The binder covers a helical face of the flagellar protein FliS from Clostridia, where exposed hydrophobic and aromatic side chains lie among acidic and basic ones. It is a nanobody (VHH) that reaches this surface with its three CDR loops and part of its framework.

Target sequence: MYNQTSNAYQVYRDNEVLMASRGKLLVMLYEGAMKFLRYAQLSIDDKNYEEANKYFQKTQDIISELMVTLNMDFEVSKGLYSLYDYMKYRLVQANIKKDKEMIDEVYKMLSELKETWEKAMTMI

Starting binder: DVQLQASGGGSVQAGGSLRLSCVASQNISSLIYMGWYRQVPGSQRERVALIFERYIMYAGSVEGRFTISRDNAKNSIYLQMNNLKPEDSAVYYCRAKKSSIYWGQGTQVTVSS

The predicted pose of the binder on its target:
């Protein structure tokens, strides 16, 4: 696990210009998904389930984009794909049940991924 | 148990400005979100502006004209309302979330053409 993270970090550093743009894009996508999850929770509190469905869908779209952009030649991408797939599954269940705690679970996963990329981008 | 005290409503001509205040009985950094809703008689309360952690959400009809802010030291949020229009006339309510949802009393905003 750590060796795969270190390898991704090394590739990132060797391609600073391209990796800076990709890292920034990833952080923006994670932040956008996290924002839409908070909007979904707020919509559930307002009992506006049409609006909640919209924000769940926007979140699903971001996670799908994250999955499509993975380069499966890297071992770390297999782990990320599985994690994103689990997030999509949990968000379907959260939307069906209007379960804000399931939303919090996915939010925390996204926050941890975002922080990981932010830290990697600043260690160089 | 969170108590919310809203103030700052009044009458103003179209194009004018008002600033609403909402003071919470607890440290607002412990609240999940706080914001402003408004209600015209015969309609449901609609969200106007809200702070959820670092995310600020505005209704499309007020974006660019209204600014929500918070002052943790005063346990308060504010709604600066600029370029007011007659359709902004409503009772404005402060809302907060902790374990439950809490509402303040309304403050009337009236914008005359």
């Amino acid at each position: 696990m750590y060796n795969q993270t270190s390898n991704a970090y090394q590739v990132y550093r060797d391609n600073e210009v391209l990796m800076a743009s990709r890292g920034k894009l990833l952080v923006m996508l994670y932040e956008g998904a996290m924002k839409f999850l908070r909007y979904a929770q707020l919509s559930i509190d307002d009992k506006n389930y049409e609006e909640a469905n919209k924000y769940f869908q926007k979140t699903q779209d971001i996670i799908s984009e994250l999955m499509v952009t993975l380069n499966m030649d890297f071992e770390v991408s297999k782990g990320l794909y599985s994690l994103y797939d689990y997030m999509k599954y949990r968000l379907v269940q959260a939307n069906i049940k209007k379960d804000k705690e399931m939303i919090d679970e996915v939010y925390k996963m996204l926050s941890e991924l975002k922080e990981t990329w932010e830290k990697a981008m600043t260690m160089i | 148990d969170v108590q919310l005290q809203a103030s700052g409503g009044g009458s103003v001509q179209a194009g004018g400005s008002l600033r609403l205040s909402c003071v919470a009985s607890q440290n607002i950094s412990s609240l999940i979100y706080m914001g402003w809703y408004r209600q015209v008689p015969g309609s449901q309360r609609e969200r106007v502006a809200l702070i959820f952690e670092r995310y600020i959400m505005y209704a499309g009809s007020v974006e660019g004209r209204f600014t929500i802010s918070r002052d943790n030291a005063k346990n308060s949020i504010y709604l600066q309302m600029n370029n007011l229009k007659p359709e902004d006339s409503a009772v404005y309510y402060c809302r907060a979330k902790k374990s439950s949802i809490y509402w303040g009393q309304g403050t009337q905003v009236t914008v005359s053409s």

Residues are numbered sequentially along each chain, not by an antibody scheme. Every structure here is a computed model, and every binding outcome is a prediction rather than a measurement. Each variant is built on and compared with the template, the best design so far, which is initially the starting binder.

## Variant 1: R54I/Y55F/I101V

In the binder's CDR2, Arg54 forms a salt bridge with target Glu31 and sits near the like-charged Lys114. Binder Tyr55 hydrogen-bonds to Glu31 and lies against Met34, Lys35 and Arg38, while Ile101 in CDR3 touches target Asp45. The predicted binding outlook for R54I/Y55F/I101V is strongly negative.

Phe55 keeps much of the packing, but both polar links to Glu31 disappear, Val101 makes no steady contact, and binder Ile56 loses its backbone hydrogen bond to target Tyr39. Any of these losses could contribute.

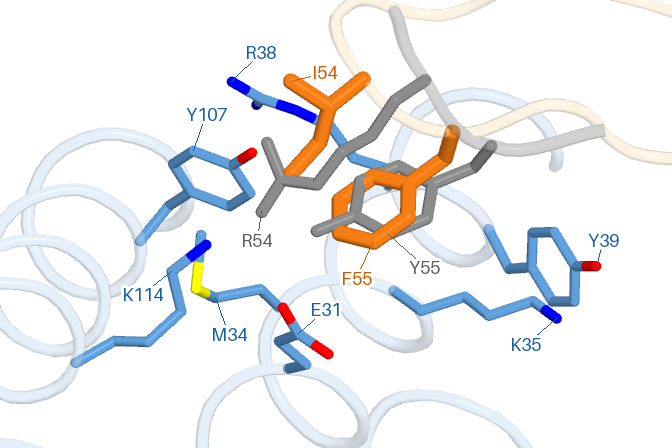
Y55F and R54I near target Glu31, Arg38 and Lys114, with old side chains gray, new ones orange and target residues blue. Throughout, dashed lines are the polar contacts of just the one model drawn; the discussion ignores those that don't recur across predictions.

## Variant 2: R95Q

Binder Arg95, in CDR3, forms a salt bridge with target Asp46. The R95Q form is predicted to perform worse than the template.

Gln95 finds no lasting partner, and the nearby bridge from binder Lys97 to target Asp45 also goes. This acidic patch probably favors a positive charge, which glutamine lacks.

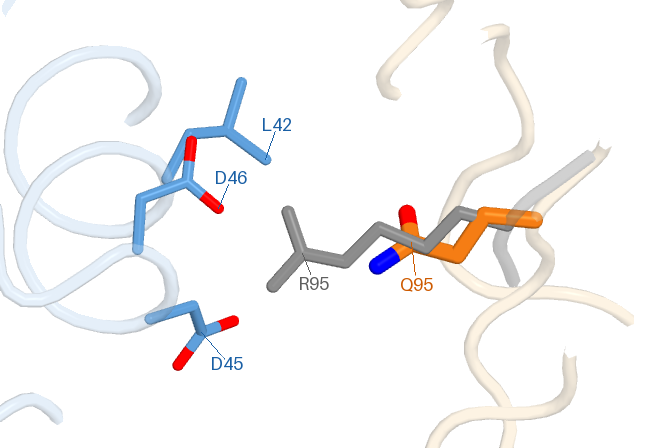
R95Q beside target Leu42, Asp45 and Asp46.

## Variant 3: R54I/K97N

Binder Arg54 pairs with target Glu31, and binder Lys97 pairs with Asp45 while lying close to the target's Lys100. The computed effect of R54I/K97N on binding is highly unfavorable.

The model cannot place this variant reliably. Removing two salt bridges may cost more than is gained by easing like-charge repulsion.

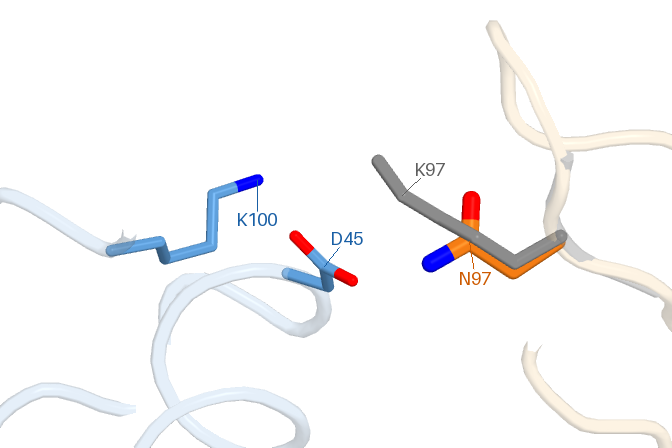
K97N near target Asp45 and Lys100, with the variant laid onto the template's pose.

## Variant 4: M57E

Binder Met57, in CDR2, rests against the target's Tyr39 and Tyr55. The complex bearing M57E is predicted to be far looser than the template's.

Glu57 touches only Tyr39. A carboxylate is costly to strip of water, and these aromatic rings likely offer little compensation.

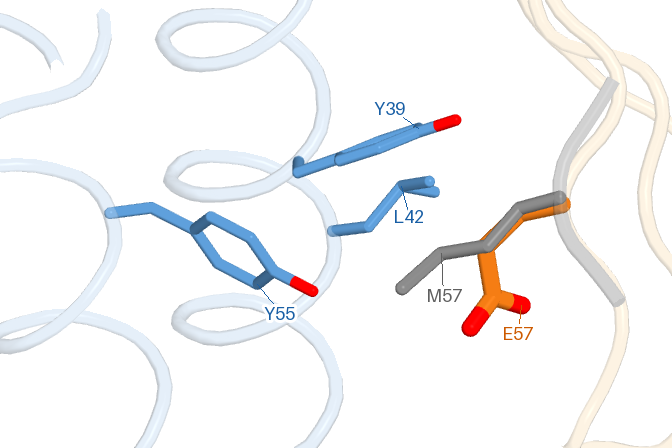
M57E beside target Tyr39, Leu42 and Tyr55.

## Variant 5: F52D/Y55F

Binder Phe52, in CDR2, covers target Arg38 and Leu42, and binder Tyr55 hydrogen-bonds to Glu31. With F52D/Y55F, predicted binding gets much worse.

No dependable binding geometry emerges. Aspartate would put a charge beside the hydrophobic Leu42, though the missing tyrosine hydroxyl may matter too.

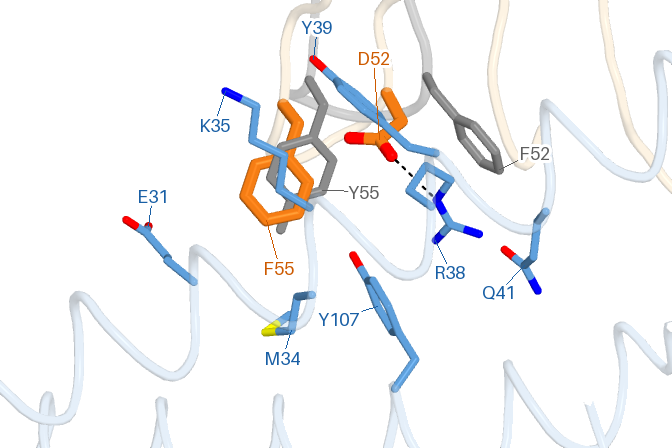
Y55F and F52D near target Glu31, Arg38 and Gln41.

## Variant 6: Y33W/F52R

Binder Tyr33, in CDR1, hydrogen-bonds to target Asp45 and joins Phe52 in contacting Leu42. Carrying Y33W/F52R, the binder is expected to interact far more weakly than the template.

Its placement is uncertain. Tryptophan may not reproduce the hydroxyl's bond, and arginine would bring positive charge toward target Arg38.

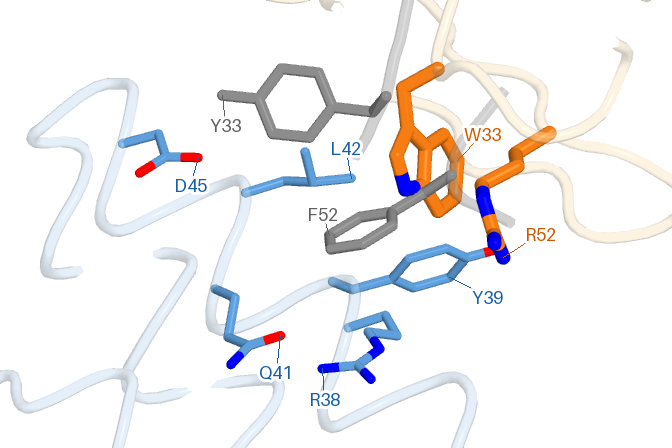
Y33W and F52R near target Arg38, Leu42 and Asp45.

## Variant 7: E53Y

Binder Glu53, in CDR2, makes a salt bridge with target Arg38 and a hydrogen bond with Tyr107. The predicted outlook for E53Y is sharply negative.

The modeled complex is too uncertain to read contacts from. This lone mutation suggests that a bulky neutral ring is a poor substitute for an acid beside Arg38.

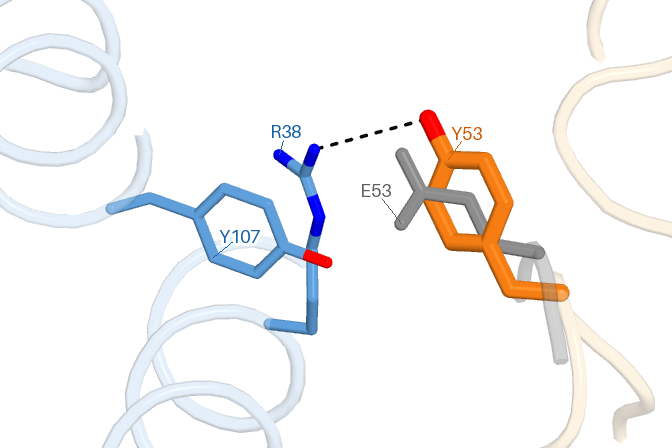
E53Y beside target Arg38 and Tyr107.

## Variant 8: Y33R/F52E/Y55A

Binder Tyr33 and Phe52 flank target Leu42, while binder Tyr55 lies along the helix from Glu31 to Arg38. The Y33R/F52E/Y55A form is predicted to perform far below the template.

No trustworthy pose results. Losing three rings plausibly removes much of the packing surface, although their separate shares are unknown.

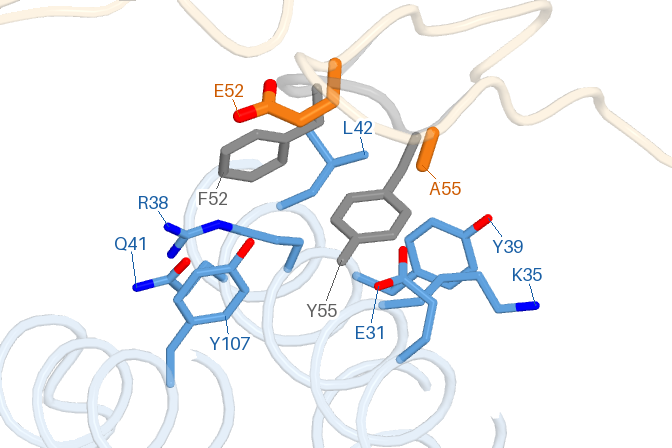
Y55A and F52E near target Glu31, Arg38 and Leu42, with the variant laid onto the template's pose.

## Variant 9: E53D/R54Q

Binder Glu53 and Arg54 bridge to target Arg38 and Glu31, respectively. The computed effect of E53D/R54Q is roughly neutral, and the template stays.

Asp53 preserves the bonds to Arg38 and Tyr107, while Gln54 only grazes the target. The contact between Phe52 and Leu42 and the backbone bond from Ile56 to Tyr39 also lapse. The Glu31 salt bridge thus seems dispensable, perhaps because removing arginine also relieves repulsion from Lys114.

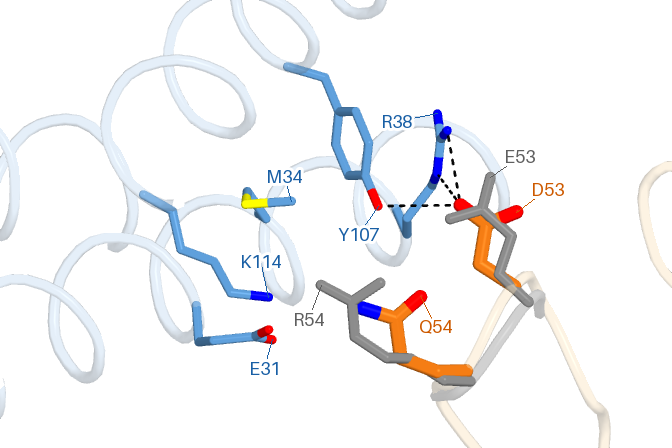
E53D and R54Q near target Glu31, Arg38, Tyr107 and Lys114.

## Variant 10: Y55L/R95Y

Binder Tyr55 lies against target Glu31, Met34, Lys35 and Arg38, and binder Arg95 pairs with Asp46. The Y55L/R95Y complex is expected to be much looser than the template's.

The model settles on no clear arrangement. Losing the charge at 95 is probably costly, as in R95Q, and leucine may cover the helix less well than a ring.

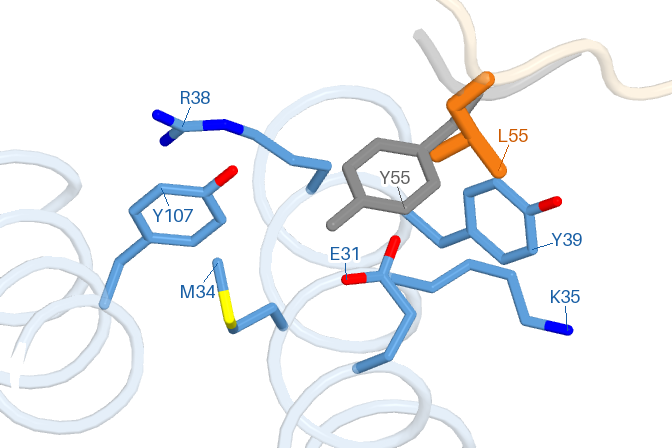
Y55L near target Glu31, Met34, Lys35 and Arg38, with the variant laid onto the template's pose.

## Variant 11: I101Y

Binder Ile101 leans on target Asp45. With I101Y, predicted binding falls steeply.

The binder cannot be positioned with confidence. Tyrosine may be too large here, but no contacts are available to confirm that.

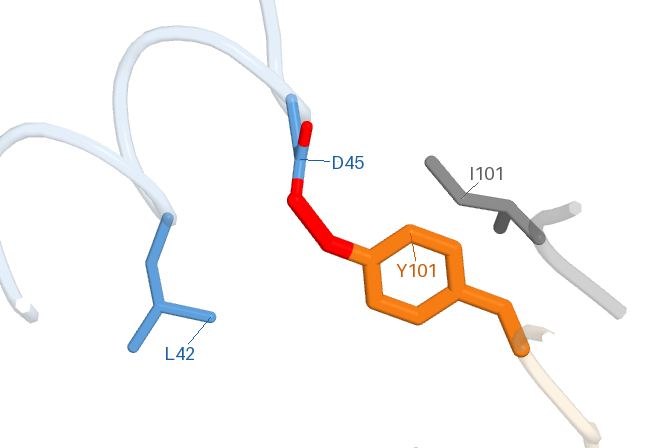
I101Y near target Leu42 and Asp45.

## Variant 12: L50W/R54Y

Binder Leu50, in CDR2, touches target Leu42, and binder Arg54 bridges to Glu31. Carrying L50W/R54Y, the binder forms a predicted interaction far weaker than the template's.

The pose is again unreliable. Tryptophan could crowd the side chains gathered around Leu42, though Tyr54 may share responsibility.

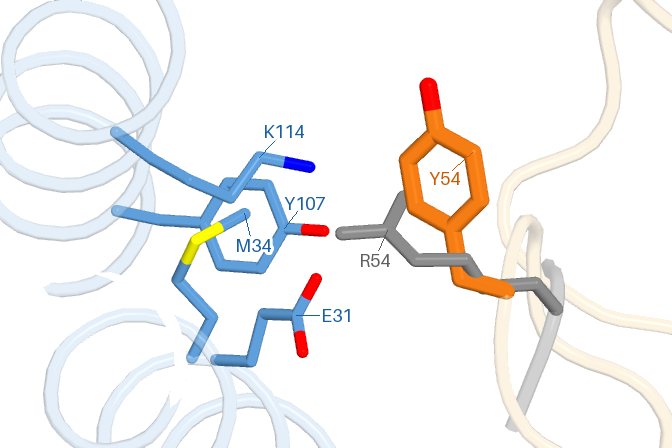
R54Y near target Glu31, Met34, Tyr107 and Lys114.

## Variant 13: M57F

Binder Met57 contacts the target's Tyr39 and Tyr55. The predicted outlook for M57F is positive, and this variant becomes the template.

Phe57 lies against Tyr39 alone, so added contacts do not explain the gain. Glu57 had the same partner, which suggests that chemistry decides: a rigid, nonpolar ring may suit Tyr39 better than a flexible or charged chain.

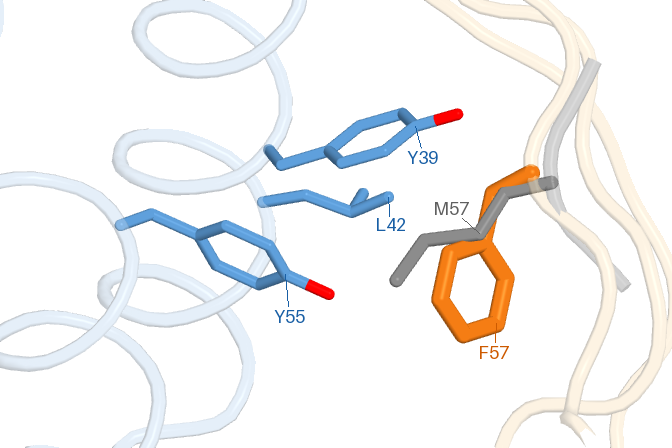
M57F beside target Tyr39, Leu42 and Tyr55.

## Variant 14: Y33G

In the new template, binder Tyr33 touches target Leu42 and Asp45 and hydrogen-bonds to the latter. The Y33G form is predicted to perform much worse than the template.

No credible pose is found. Glycine removes both ring and hydroxyl and may also loosen CDR1.

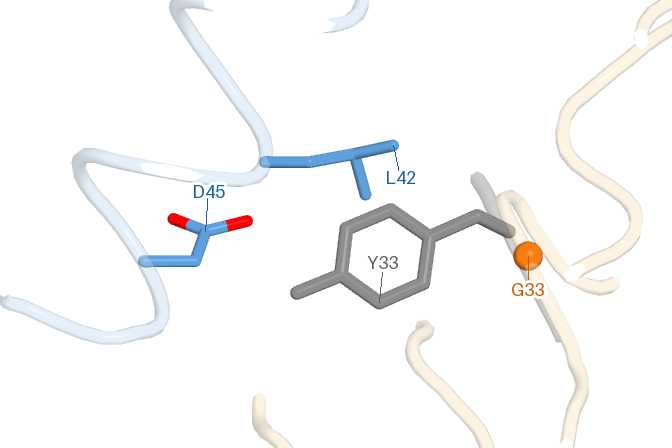
Y33G near target Leu42 and Asp45.

## Variant 15: F52W/R54Q/F57W

Binder Phe52 covers target Arg38 and Leu42, Arg54 pairs with Glu31, and Phe57 meets Tyr39. The computed effect of F52W/R54Q/F57W is favorable, so all three mutations join the template.

Trp52 extends its coverage to Gln41, and Trp57 keeps Tyr39 while hydrogen-bonding to the target's Tyr55. Gln54 only brushes Glu31, and binder Tyr33 stops packing against Asp45. The larger rings plausibly drive the gain, but neither is tested alone.

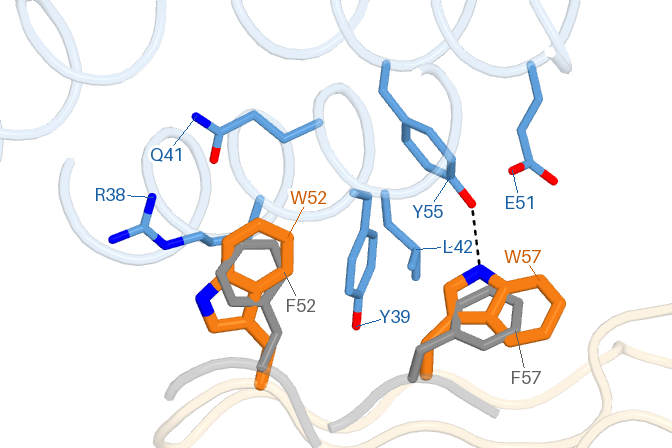
F52W and F57W near target Arg38, Tyr39, Gln41, Leu42 and Tyr55.

## Variant 16: L50A/I101L

Binder Leu50 contacts target Leu42, while Ile101 now scarcely reaches Asp45. The L50A/I101L complex is predicted to be tighter than the template's, and both mutations are kept.

Ala50 still touches Leu42, and Leu101 settles against Asp45. Framework Arg47 gains a hydrogen bond to the backbone of Leu42, although Lys97 loses its bridge to Asp45. Alanine may let its neighbors draw closer, or leucine may simply fit better.

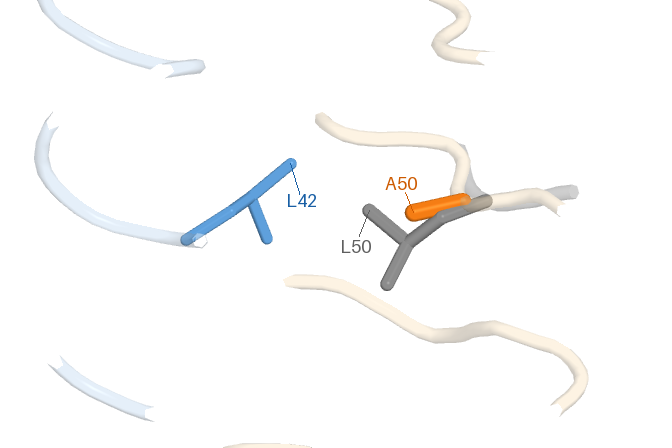
L50A beside target Leu42.

## What the target favors

The best design overall carries L50A/F52W/R54Q/F57W/I101L. It has a confidently modeled interface and is predicted to bind far better than the starting nanobody.

Final binder: DVQLQASGGGSVQAGGSLRLSCVASQNISSLIYMGWYRQVPGSQRERVAAIWEQYIWYAGSVEGRFTISRDNAKNSIYLQMNNLKPEDSAVYYCRAKKSSLYWGQGTQVTVSS

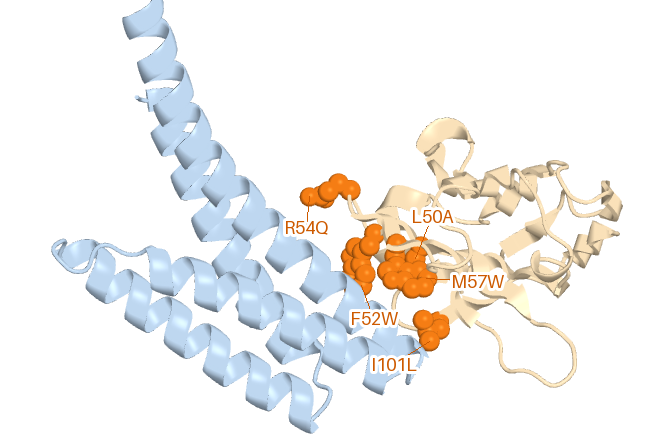
The final complex, with the target pale blue, the binder pale orange and side chains that differ from the start as orange spheres.

The predictions favor aromatic coverage of the target's helical face: binder Trp52 over Arg38, Gln41 and Leu42, phenylalanine or tryptophan at 57 against Tyr39, and binder Tyr55 along Met34, Lys35, Arg38 and Tyr107. They also favor Tyr33, which touches Leu42 and hydrogen-bonds to Asp45, and a positive Arg95 facing Asp46. Framework Tyr37 and Arg47 also bind Asp46, Arg47 bridges to Glu51, and the Ile56 backbone bonds to Tyr39, though none of these residues is varied.

Alanine at binder position 50 and leucine at 101 are favored as a pair, and glutamine is tolerated at 54. An acid appears preferable to tyrosine at 53, although Glu53 is not among the final contacts.

The clearest changes to avoid are an acid at 57, tyrosine at 53 or 101, glycine at 33 and loss of the charge at 95. Charges at 52, tryptophan at 50, isoleucine or tyrosine at 54 and replacements for binder Tyr55 also fare poorly in the predictions, but are seen only in combination with other mutations.